A tyrosine in a loop marked one edge of the binding site on the target, a helix-turn-helix type 11 domain-containing protein from Oscillibacter. Two helices of a 92-residue minibinder lay against this loop and the neighbouring helical surface.

Target sequence: MRKNQLLAYLKGACSGRRYTVKGAELEQVLHLSGTDLRKLVNRLRQDGVPVCSSRDGYFYARTAGEVYTTILQLQAMVRGLEAAIHGLESALEQFGEPCGASDETRQSGPGGEEGGG

Starting binder: SKDEVFAYAAKLFKEEREKREAAGKPLSPEQLRRVRKYLFLFLNGDALIIKAKELSDGEREFFRNVLAGVMAKFPSPEYDKNLKIYDEKLKQ

Modelled complex:
Amino acid sequence: MRKNQLLAYLKGACSGRRYTVKGAELEQVLHLSGTDLRKLVNRLRQDGVPVCSSRDGYFYARTAGEVYTTILQLQAMVRGLEAAIHGLESALEQFGEPCGASDETRQSGPGGEEGGG
Amino acid sequence: SKDEVFAYAAKLFKEEREKREAAGKPLSPEQLRRVRKYLFLFLNGDALIIKAKELSDGEREFFRNVLAGVMAKFPSPEYDKNLKIYDEKLKQ
């Protein structure tokens, strides 16, 4: 709905960490749900807009260091999700599922004589 | 369009902030946050929920300077109506 309004608000009025805006304020002034706000922030980041996060909300970056900090935060979240996925894959063993089920190609190689030609 | 109004308002907000900083009369971060919220609530049609009497003289001046610029570029009967509501709240 309001990606361009969110961008203009952040870039014009929330530039730098000292002008951080709480998510609840963005929801109120832009008439967004929290879910829609998070989706729009993600879309802005995918477009290359330097939207940073802190515990106090969002701001438009003034420095590369602020962007790097947000990148590291996002990378940590990705690593956490990967760890959770790995844990669930291991938990499948409790139900008789073979470890390494993701290795689907282990059967395809040695038995075949393919027409090369 | 409302996207153009928001973009212009944000530009004028930044310019007014920078002007006050250069003049040695900056608003505090808390004051700027309050004016920011009320300005964009006003522009999004929510003038009735603005608590105008809570604004200091500096915040009111900031608000009116930015709003005047926005209304000059984007005149609207709705903004005129909302400004009357805001002014009535200041009298209460």
């Amino acid at each position: 709905m309001r990606k361009n309004q969110l961008l203009a608000y952040l870039k014009g009025a929330c530039s730098g960490r000292r002008y951080t805006v709480k998510g609840a304020e963005l929801e109120q002034v832009l008439h967004l749900s929290g879910t829609d706000l998070r989706k729009l922030v993600n879309r802005l980041r995918q477009d290359g807009v330097p939207v940073c996060s802190s515990r106090d909300g969002y701001f438009y970056a003034r420095t590369a260091g602020e962007v790097y900090t947000t990148i590291l935060q996002l990378q940590a979240m990705v690593r956490g999700l990967e760890a959770a996925i790995h844990g669930l894959e291991s938990a499948l063993e409790q139900f008789g599922e073979p470890c390494g089920a993701s290795d689907e190609t282990r059967q395809s190689g040695p038995g075949g004589e393919e027409g090369g030609g | 369009s409302k996207d153009e109004v928001f973009a212009y308002a944000a530009k004028l907000f930044k310019e007014e902030r920078e002007k006050r900083e250069a003049a040695g009369k900056p608003l505090s971060p808390e004051q700027l946050r309050r004016v920011r919220k009320y300005l964009f609530l006003f522009l999004n049609g929510d003038a009735l929920i603005i608590k105008a009497k809570e604004l200091s003289d500096g915040e009111r001046e900031f608000f009116r300077n930015v709003l005047a610029g926005v209304m000059a570029k984007f005149p609207s009967p709705e903004y005129d109506k909302n400004l009357k509501i805001y002014d009535e709240k200041l009298k209460q």

All structures and binding effects were model predictions, which experiments might not reproduce. Each candidate carried swaps in the reference, the best binder up to that point.

Candidate 1 combined Val5Ile, Arg17Lys, Leu41Phe and Ile49Leu. Binder Arg17 had rested on target Tyr19, and Leu41 on target Gln28 and Val29, while the other two made little or no contact. Computed binding went down. No reliable pose emerged, leaving the cause open.

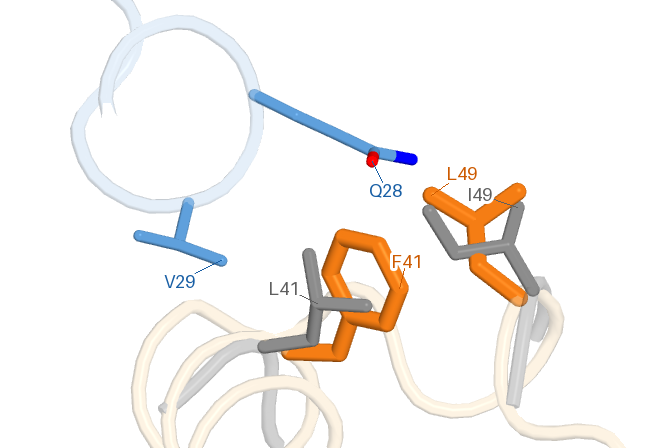
Leu41Phe and Ile49Leu overlaid on the reference pose, with old side chains gray, new ones orange, and target Gln28 and Val29 blue. Dashes in these pictures mark polar contacts in a single prediction; only those that persist from model to model count as bonds in the text.

Candidate 2 paired Arg36Lys with Asn44Tyr. Binder Arg36 had hydrogen-bonded to the target's Tyr9 and the backbone of its Ala13 and Tyr19, and formed a salt bridge with its Glu25. Binder Asn44 had bonded to the backbone of target Val29. The candidate was inferior by the score and could not be placed with confidence. Lysine keeps the charge but probably could not reproduce arginine's spread of hydrogen bonds.

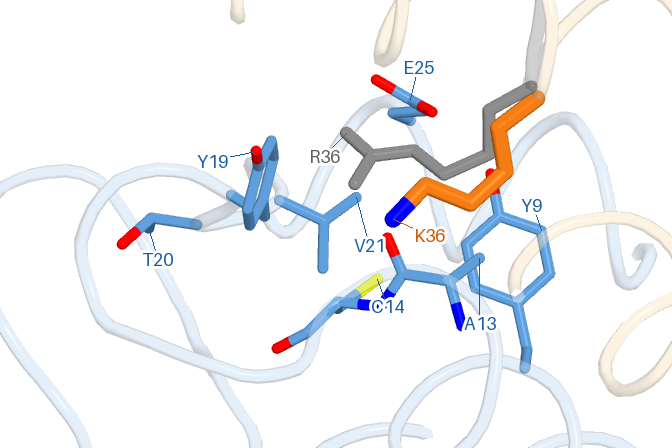
Arg36Lys overlaid on the reference pose near target Tyr9, Ala13, Tyr19 and Glu25.

In candidate 3, Leu32Tyr replaced a contact with target Tyr19, and Asn44Asp altered the partner of target Val29. It was less likely to bind, by the model, and its pose was uncertain. Aspartate's inability to donate a hydrogen bond to a backbone carbonyl may have contributed.

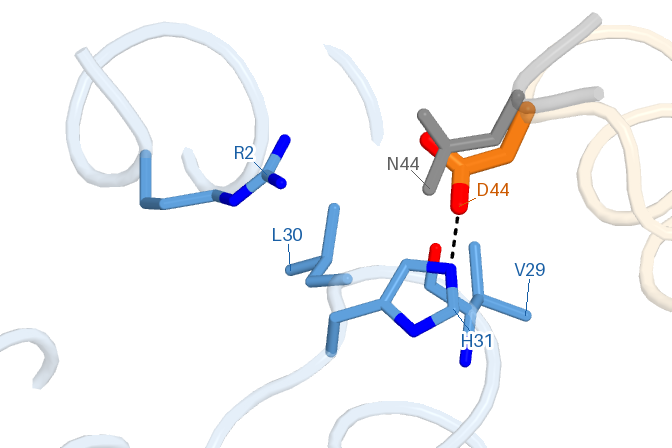
Asn44Asp beside target Val29, Leu30 and His31.

Candidate 4 carried only Arg17Lys and Leu41Phe, at the contacts with target Tyr19, Gln28 and Val29. Computed binding fell, with no dependable pose. This pair was thus harmful even without candidate 1's other swaps, perhaps through losing arginine's flat end or crowding the target helix.

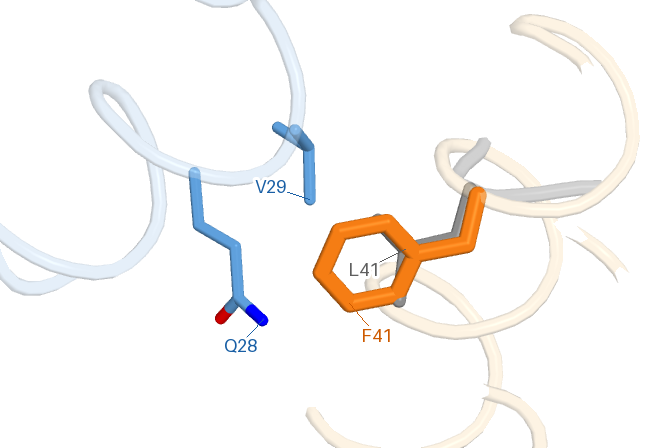
Leu41Phe overlaid on the reference pose beside target Gln28 and Val29.

Candidate 5 introduced Asp3Asn, Phe6Tyr, Arg36Lys and Phe40Ile. Besides the arginine's network, these altered contacts with target Asn4, Gln5, Leu30 and Tyr9. It proved inferior by the score. Its placement was unresolved, and no single swap could be blamed.

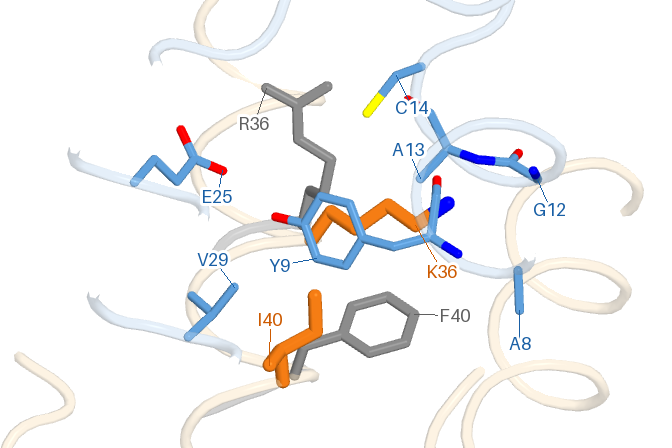
Arg36Lys and Phe40Ile overlaid on the reference pose near target Tyr9, Ala13 and Glu25.

Candidate 6 made Asp3Tyr, where aspartate had hydrogen-bonded to target Gln5, and Arg17Leu, facing target Tyr19. Computed binding stayed about level, and the reference was kept. The new tyrosine lay against target Asn4 and Gln5, and the leucine still met Tyr19, suggesting that binder position 17 supplied packing and did not need a charge.

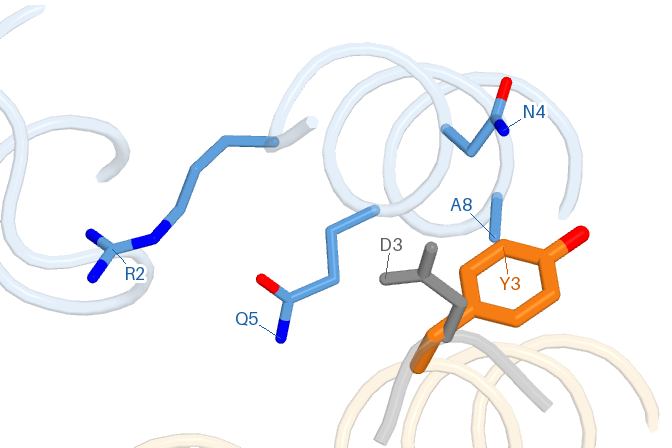
Asp3Tyr beside target Asn4, Gln5 and Ala8.

Candidate 7 joined Arg36Gln to Lys37Glu. Both original residues had contacted target Glu25, and the lysine had also bonded to target Gln28. By the model, binding became less likely, and no clear pose was found. Removing two positive charges and adding a negative one plausibly turned attraction to that glutamate into repulsion.

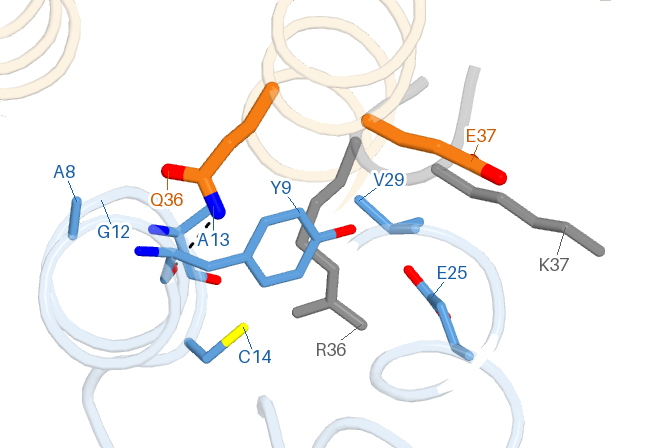
Arg36Gln and Lys37Glu near target Tyr9, Ala13 and Glu25.

Candidate 8 combined Arg17Trp, at target Tyr19, with Asp46Glu, where aspartate had bonded to target His31. Computed binding went up, and this became the reference. The tryptophan covered target Ala13, Ser15 and Tyr19, while the glutamate bonded to target Gln28. Binder Lys14 and Pro29 gained contacts with target Gly12 and Arg18, though some contacts elsewhere lapsed. The broad indole ring probably suited the loop, but neither swap was tested alone.

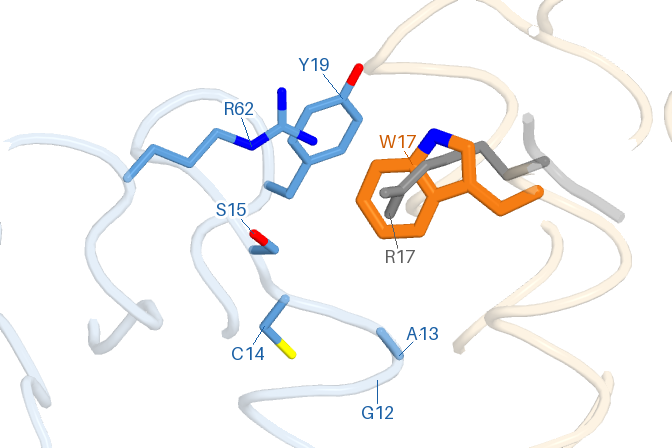
Arg17Trp beside target Ala13, Ser15 and Tyr19.

In candidate 9, Trp17Lys removed that ring, and Arg36Phe replaced the arginine, now bonded to the backbone of target Ala13, Tyr19 and Thr20. The result was far inferior by the score and lacked a trustworthy pose. A likely factor was that phenylalanine offers neither those hydrogen bonds nor a salt bridge.

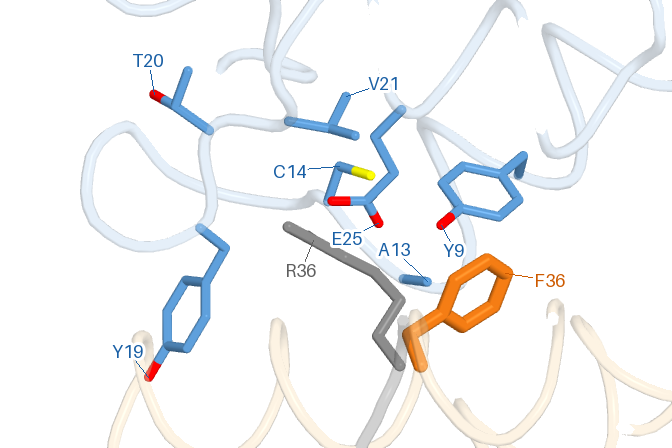
Arg36Phe overlaid on the reference pose near target Ala13, Tyr19, Thr20 and Glu25.

Candidate 10 carried Phe6Ser and Leu32Phe. Binder Phe6 had lain against target Gln5, Tyr9, Val29 and Leu30, and Leu32 against target Tyr19. Computed binding dropped sharply, leaving the arrangement uncertain. Serine may have been too polar for that largely hydrophobic patch, or the new ring too bulky beside the loop.

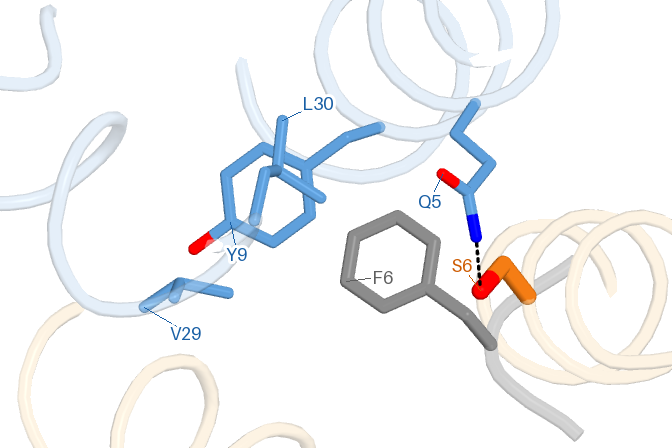
Phe6Ser facing target Gln5, Tyr9, Val29 and Leu30.

Leu32Asp and Asn44Thr, in candidate 11, changed the partners of target Tyr19 and Val29. It was much less likely to bind, by the model, which settled on no pose. Aspartate was presumably a poor match for an aromatic ring, and threonine possibly too short to reach the backbone.

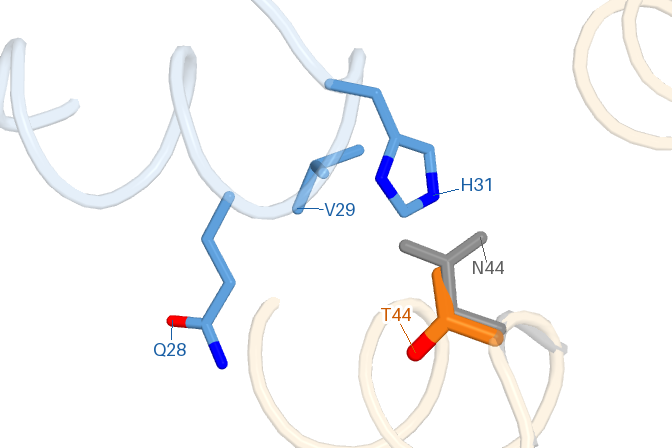
Asn44Thr overlaid on the reference pose near target Gln28, Val29 and His31.

Candidate 12 made Trp17Tyr, where the indole had spanned target Ala13, Ser15 and Tyr19, and Asn44Gln, at the backbone bond to target Val29. It was inferior by the score. The glutamine kept that bond and added another to target Gln5, but the new tyrosine touched only target Tyr19, to which it hydrogen-bonded. Narrower coverage of the loop may have outweighed the added bonds.

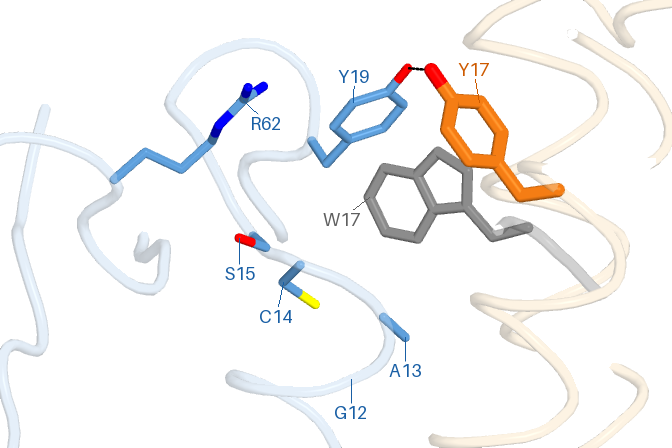
Trp17Tyr beside target Ala13, Ser15 and Tyr19.

Candidate 13 brought together Ala10Leu, Leu32Tyr, Arg36Lys and Glu46Phe, at residues that had met target Ala8, Tyr19, Glu25 and Gln28, respectively. Computed binding went down steeply, and no contacts could be assigned. Disruption of the arginine's network was one possible cause, and added bulk another.

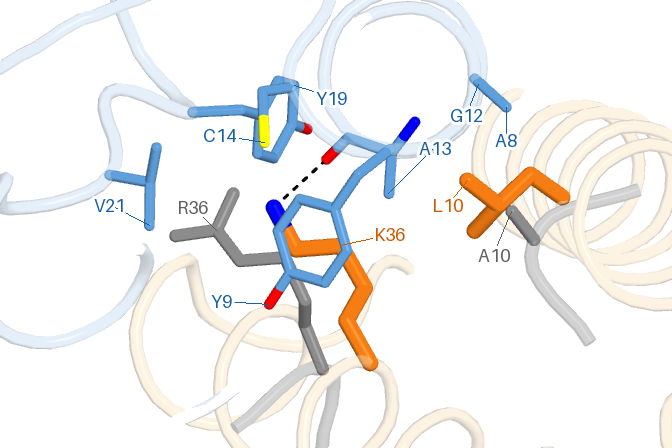
Arg36Lys and Ala10Leu near target Ala8, Tyr9, Ala13 and Tyr19.

Candidate 14 paired Arg33Asn with Asn44His, replacing side chains bonded to the target backbone at Arg18 and Val29. By the model it was far less likely to bind, and its position was poorly defined. Backbone bonds demand precise reach and direction, which the replacements may have lacked.

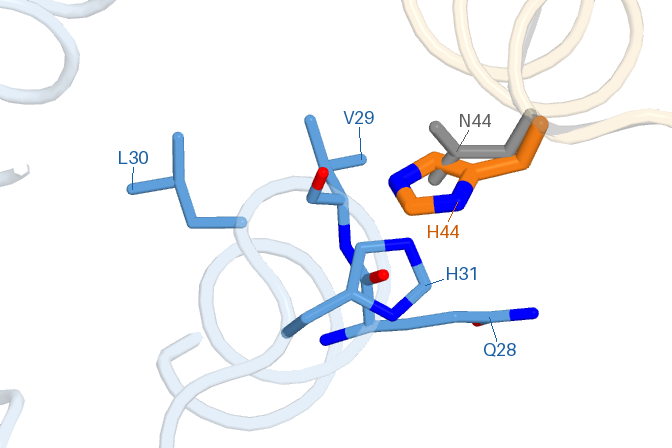
Asn44His overlaid on the reference pose near target Val29, Leu30 and His31.

Candidate 15 combined Phe6Val, in the patch around target Tyr9, Val29 and Leu30, with Lys14Gln, where lysine had touched target Gly12. It was far superior by the score and became the reference. The valine only grazed the patch, and the glutamine kept the glycine contact, so the contacts did not explain the gain.

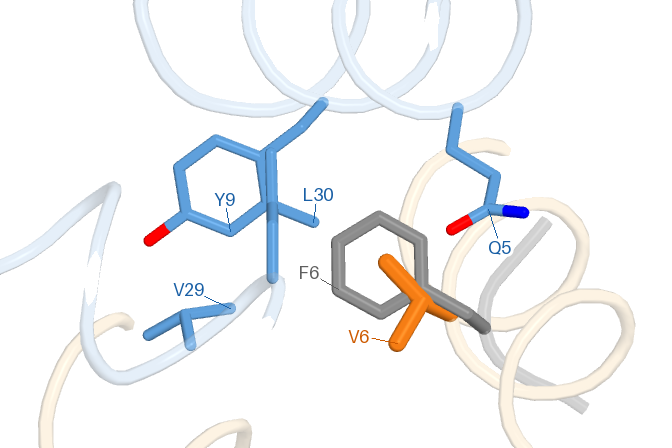
Phe6Val facing target Gln5, Tyr9, Val29 and Leu30.

Candidate 16 applied Val6Phe at that light contact and Ile49Lys at a residue with no stable target partner. Computed binding fell greatly. The phenylalanine met target Gln5 and Leu30 and the lysine brushed target Gln28, while binder Gln14 and Trp17 lost their contacts with target Gly12 and Ser15. The binder may have shifted, though either swap could have been responsible.

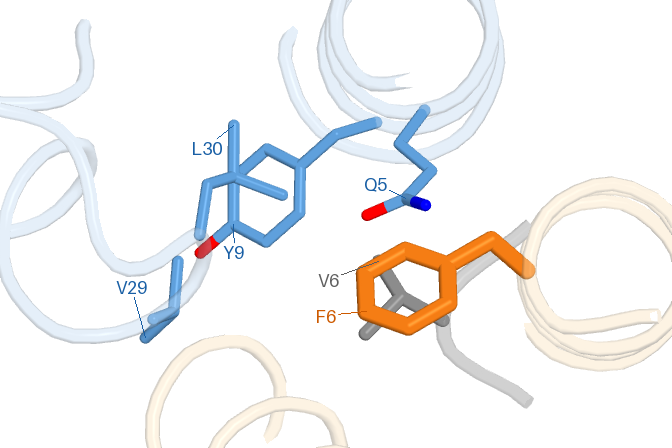
Val6Phe beside target Gln5, Tyr9, Val29 and Leu30.

Candidate 17 comprised Asp3Glu, Val6Phe, Ala7Glu and Arg64Lys. In the binder, Asp3 had bonded to target Gln5, Val6 had skimmed its patch, Ala7 had just reached target Ala8, and Arg64 had made no lasting contact. Computed binding rose, and all four swaps passed into the reference. Binder Glu3 lay against target Gln5, Glu7 against target Asn4, Gln5 and Ala8, and Phe6 against the whole patch. Wider coverage of the target's first helix probably helped. Since Val6Phe had accompanied both a loss and a gain, its own effect remained unsettled.

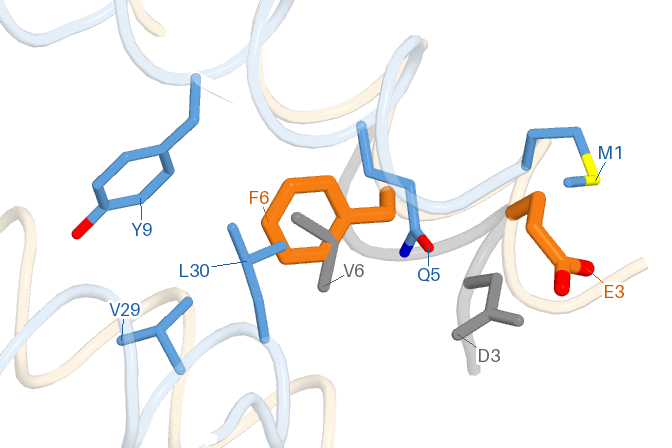
Val6Phe and Asp3Glu near target Met1, Gln5, Tyr9, Val29 and Leu30.

Candidate 18 introduced Ala10Val, Arg36Lys, Lys37Phe and Phe40Trp. The alanine had touched target Ala8, both basic residues target Glu25, and the phenylalanine target Tyr9. It was markedly inferior by the score, without a credible pose. Weaker polar pairing and crowding by larger rings were both plausible causes.

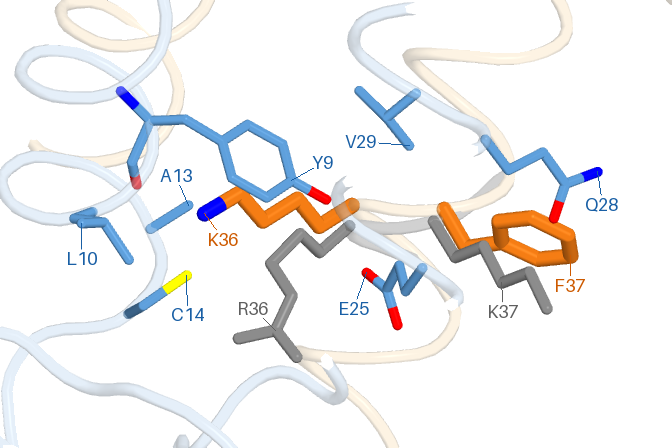
Arg36Lys and Lys37Phe overlaid on the reference pose near target Tyr9, Glu25 and Gln28.

In candidate 19, Glu3Asp and Glu7Asp shortened residues touching target Gln5, while Leu32Asn and Arg36Glu replaced partners of target Tyr19 and Glu25. Binding became far less likely, by the model, and the complex was unresolved. Reversing the arginine's charge beside a target glutamate was probably especially costly.

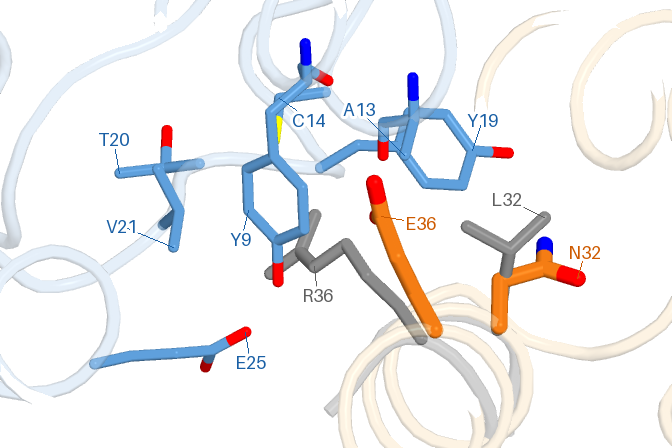
Arg36Glu and Leu32Asn overlaid on the reference pose near target Tyr19, Thr20 and Glu25.

Candidate 17 was the best design overall, far superior to the start by the score and with a confidently predicted interface. It retained Asp3Glu, Ala7Glu, Lys14Gln, Arg17Trp, Asp46Glu and Arg64Lys.

Final binder: SKEEVFEYAAKLFQEEWEKREAAGKPLSPEQLRRVRKYLFLFLNGEALIIKAKELSDGEREFFKNVLAGVMAKFPSPEYDKNLKIYDEKLKQ

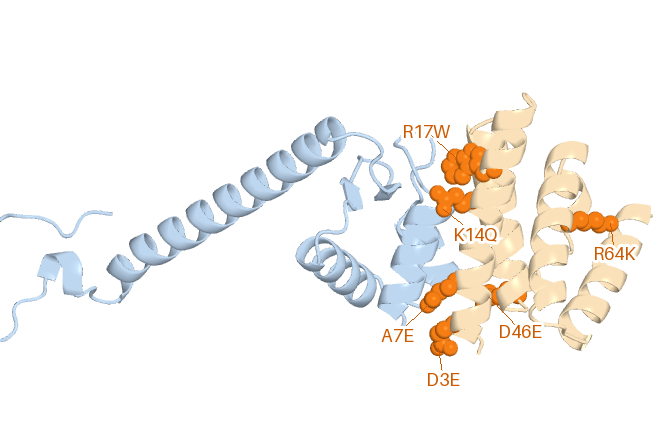
The final complex, with the target pale blue, the binder pale orange and side chains differing from the start as orange spheres.

The predictions favored a binder with arginine at position 36, able to reach the target's backbone at Ala13, Tyr19 and Thr20 while pairing with its Glu25. Around target Tyr19, they favored a broad tryptophan at binder position 17, leucine at 32 and arginine at 33. Against the target's helices, the best design used hydrophobic Phe6, Phe40 and Leu41, a small Ala10, a neutral Gln14, long side chains at Glu3 and Glu7, and the amide of Asn44 for the backbone of target Val29. Valine was also tolerated at binder position 6. Every candidate that replaced binder Leu32, Arg36 or Asn44 lost computed binding, as did those with lysine at 17, serine at 6, glutamate at 37 or phenylalanine at 41. These were the changes to avoid, although each had been tested only alongside other swaps.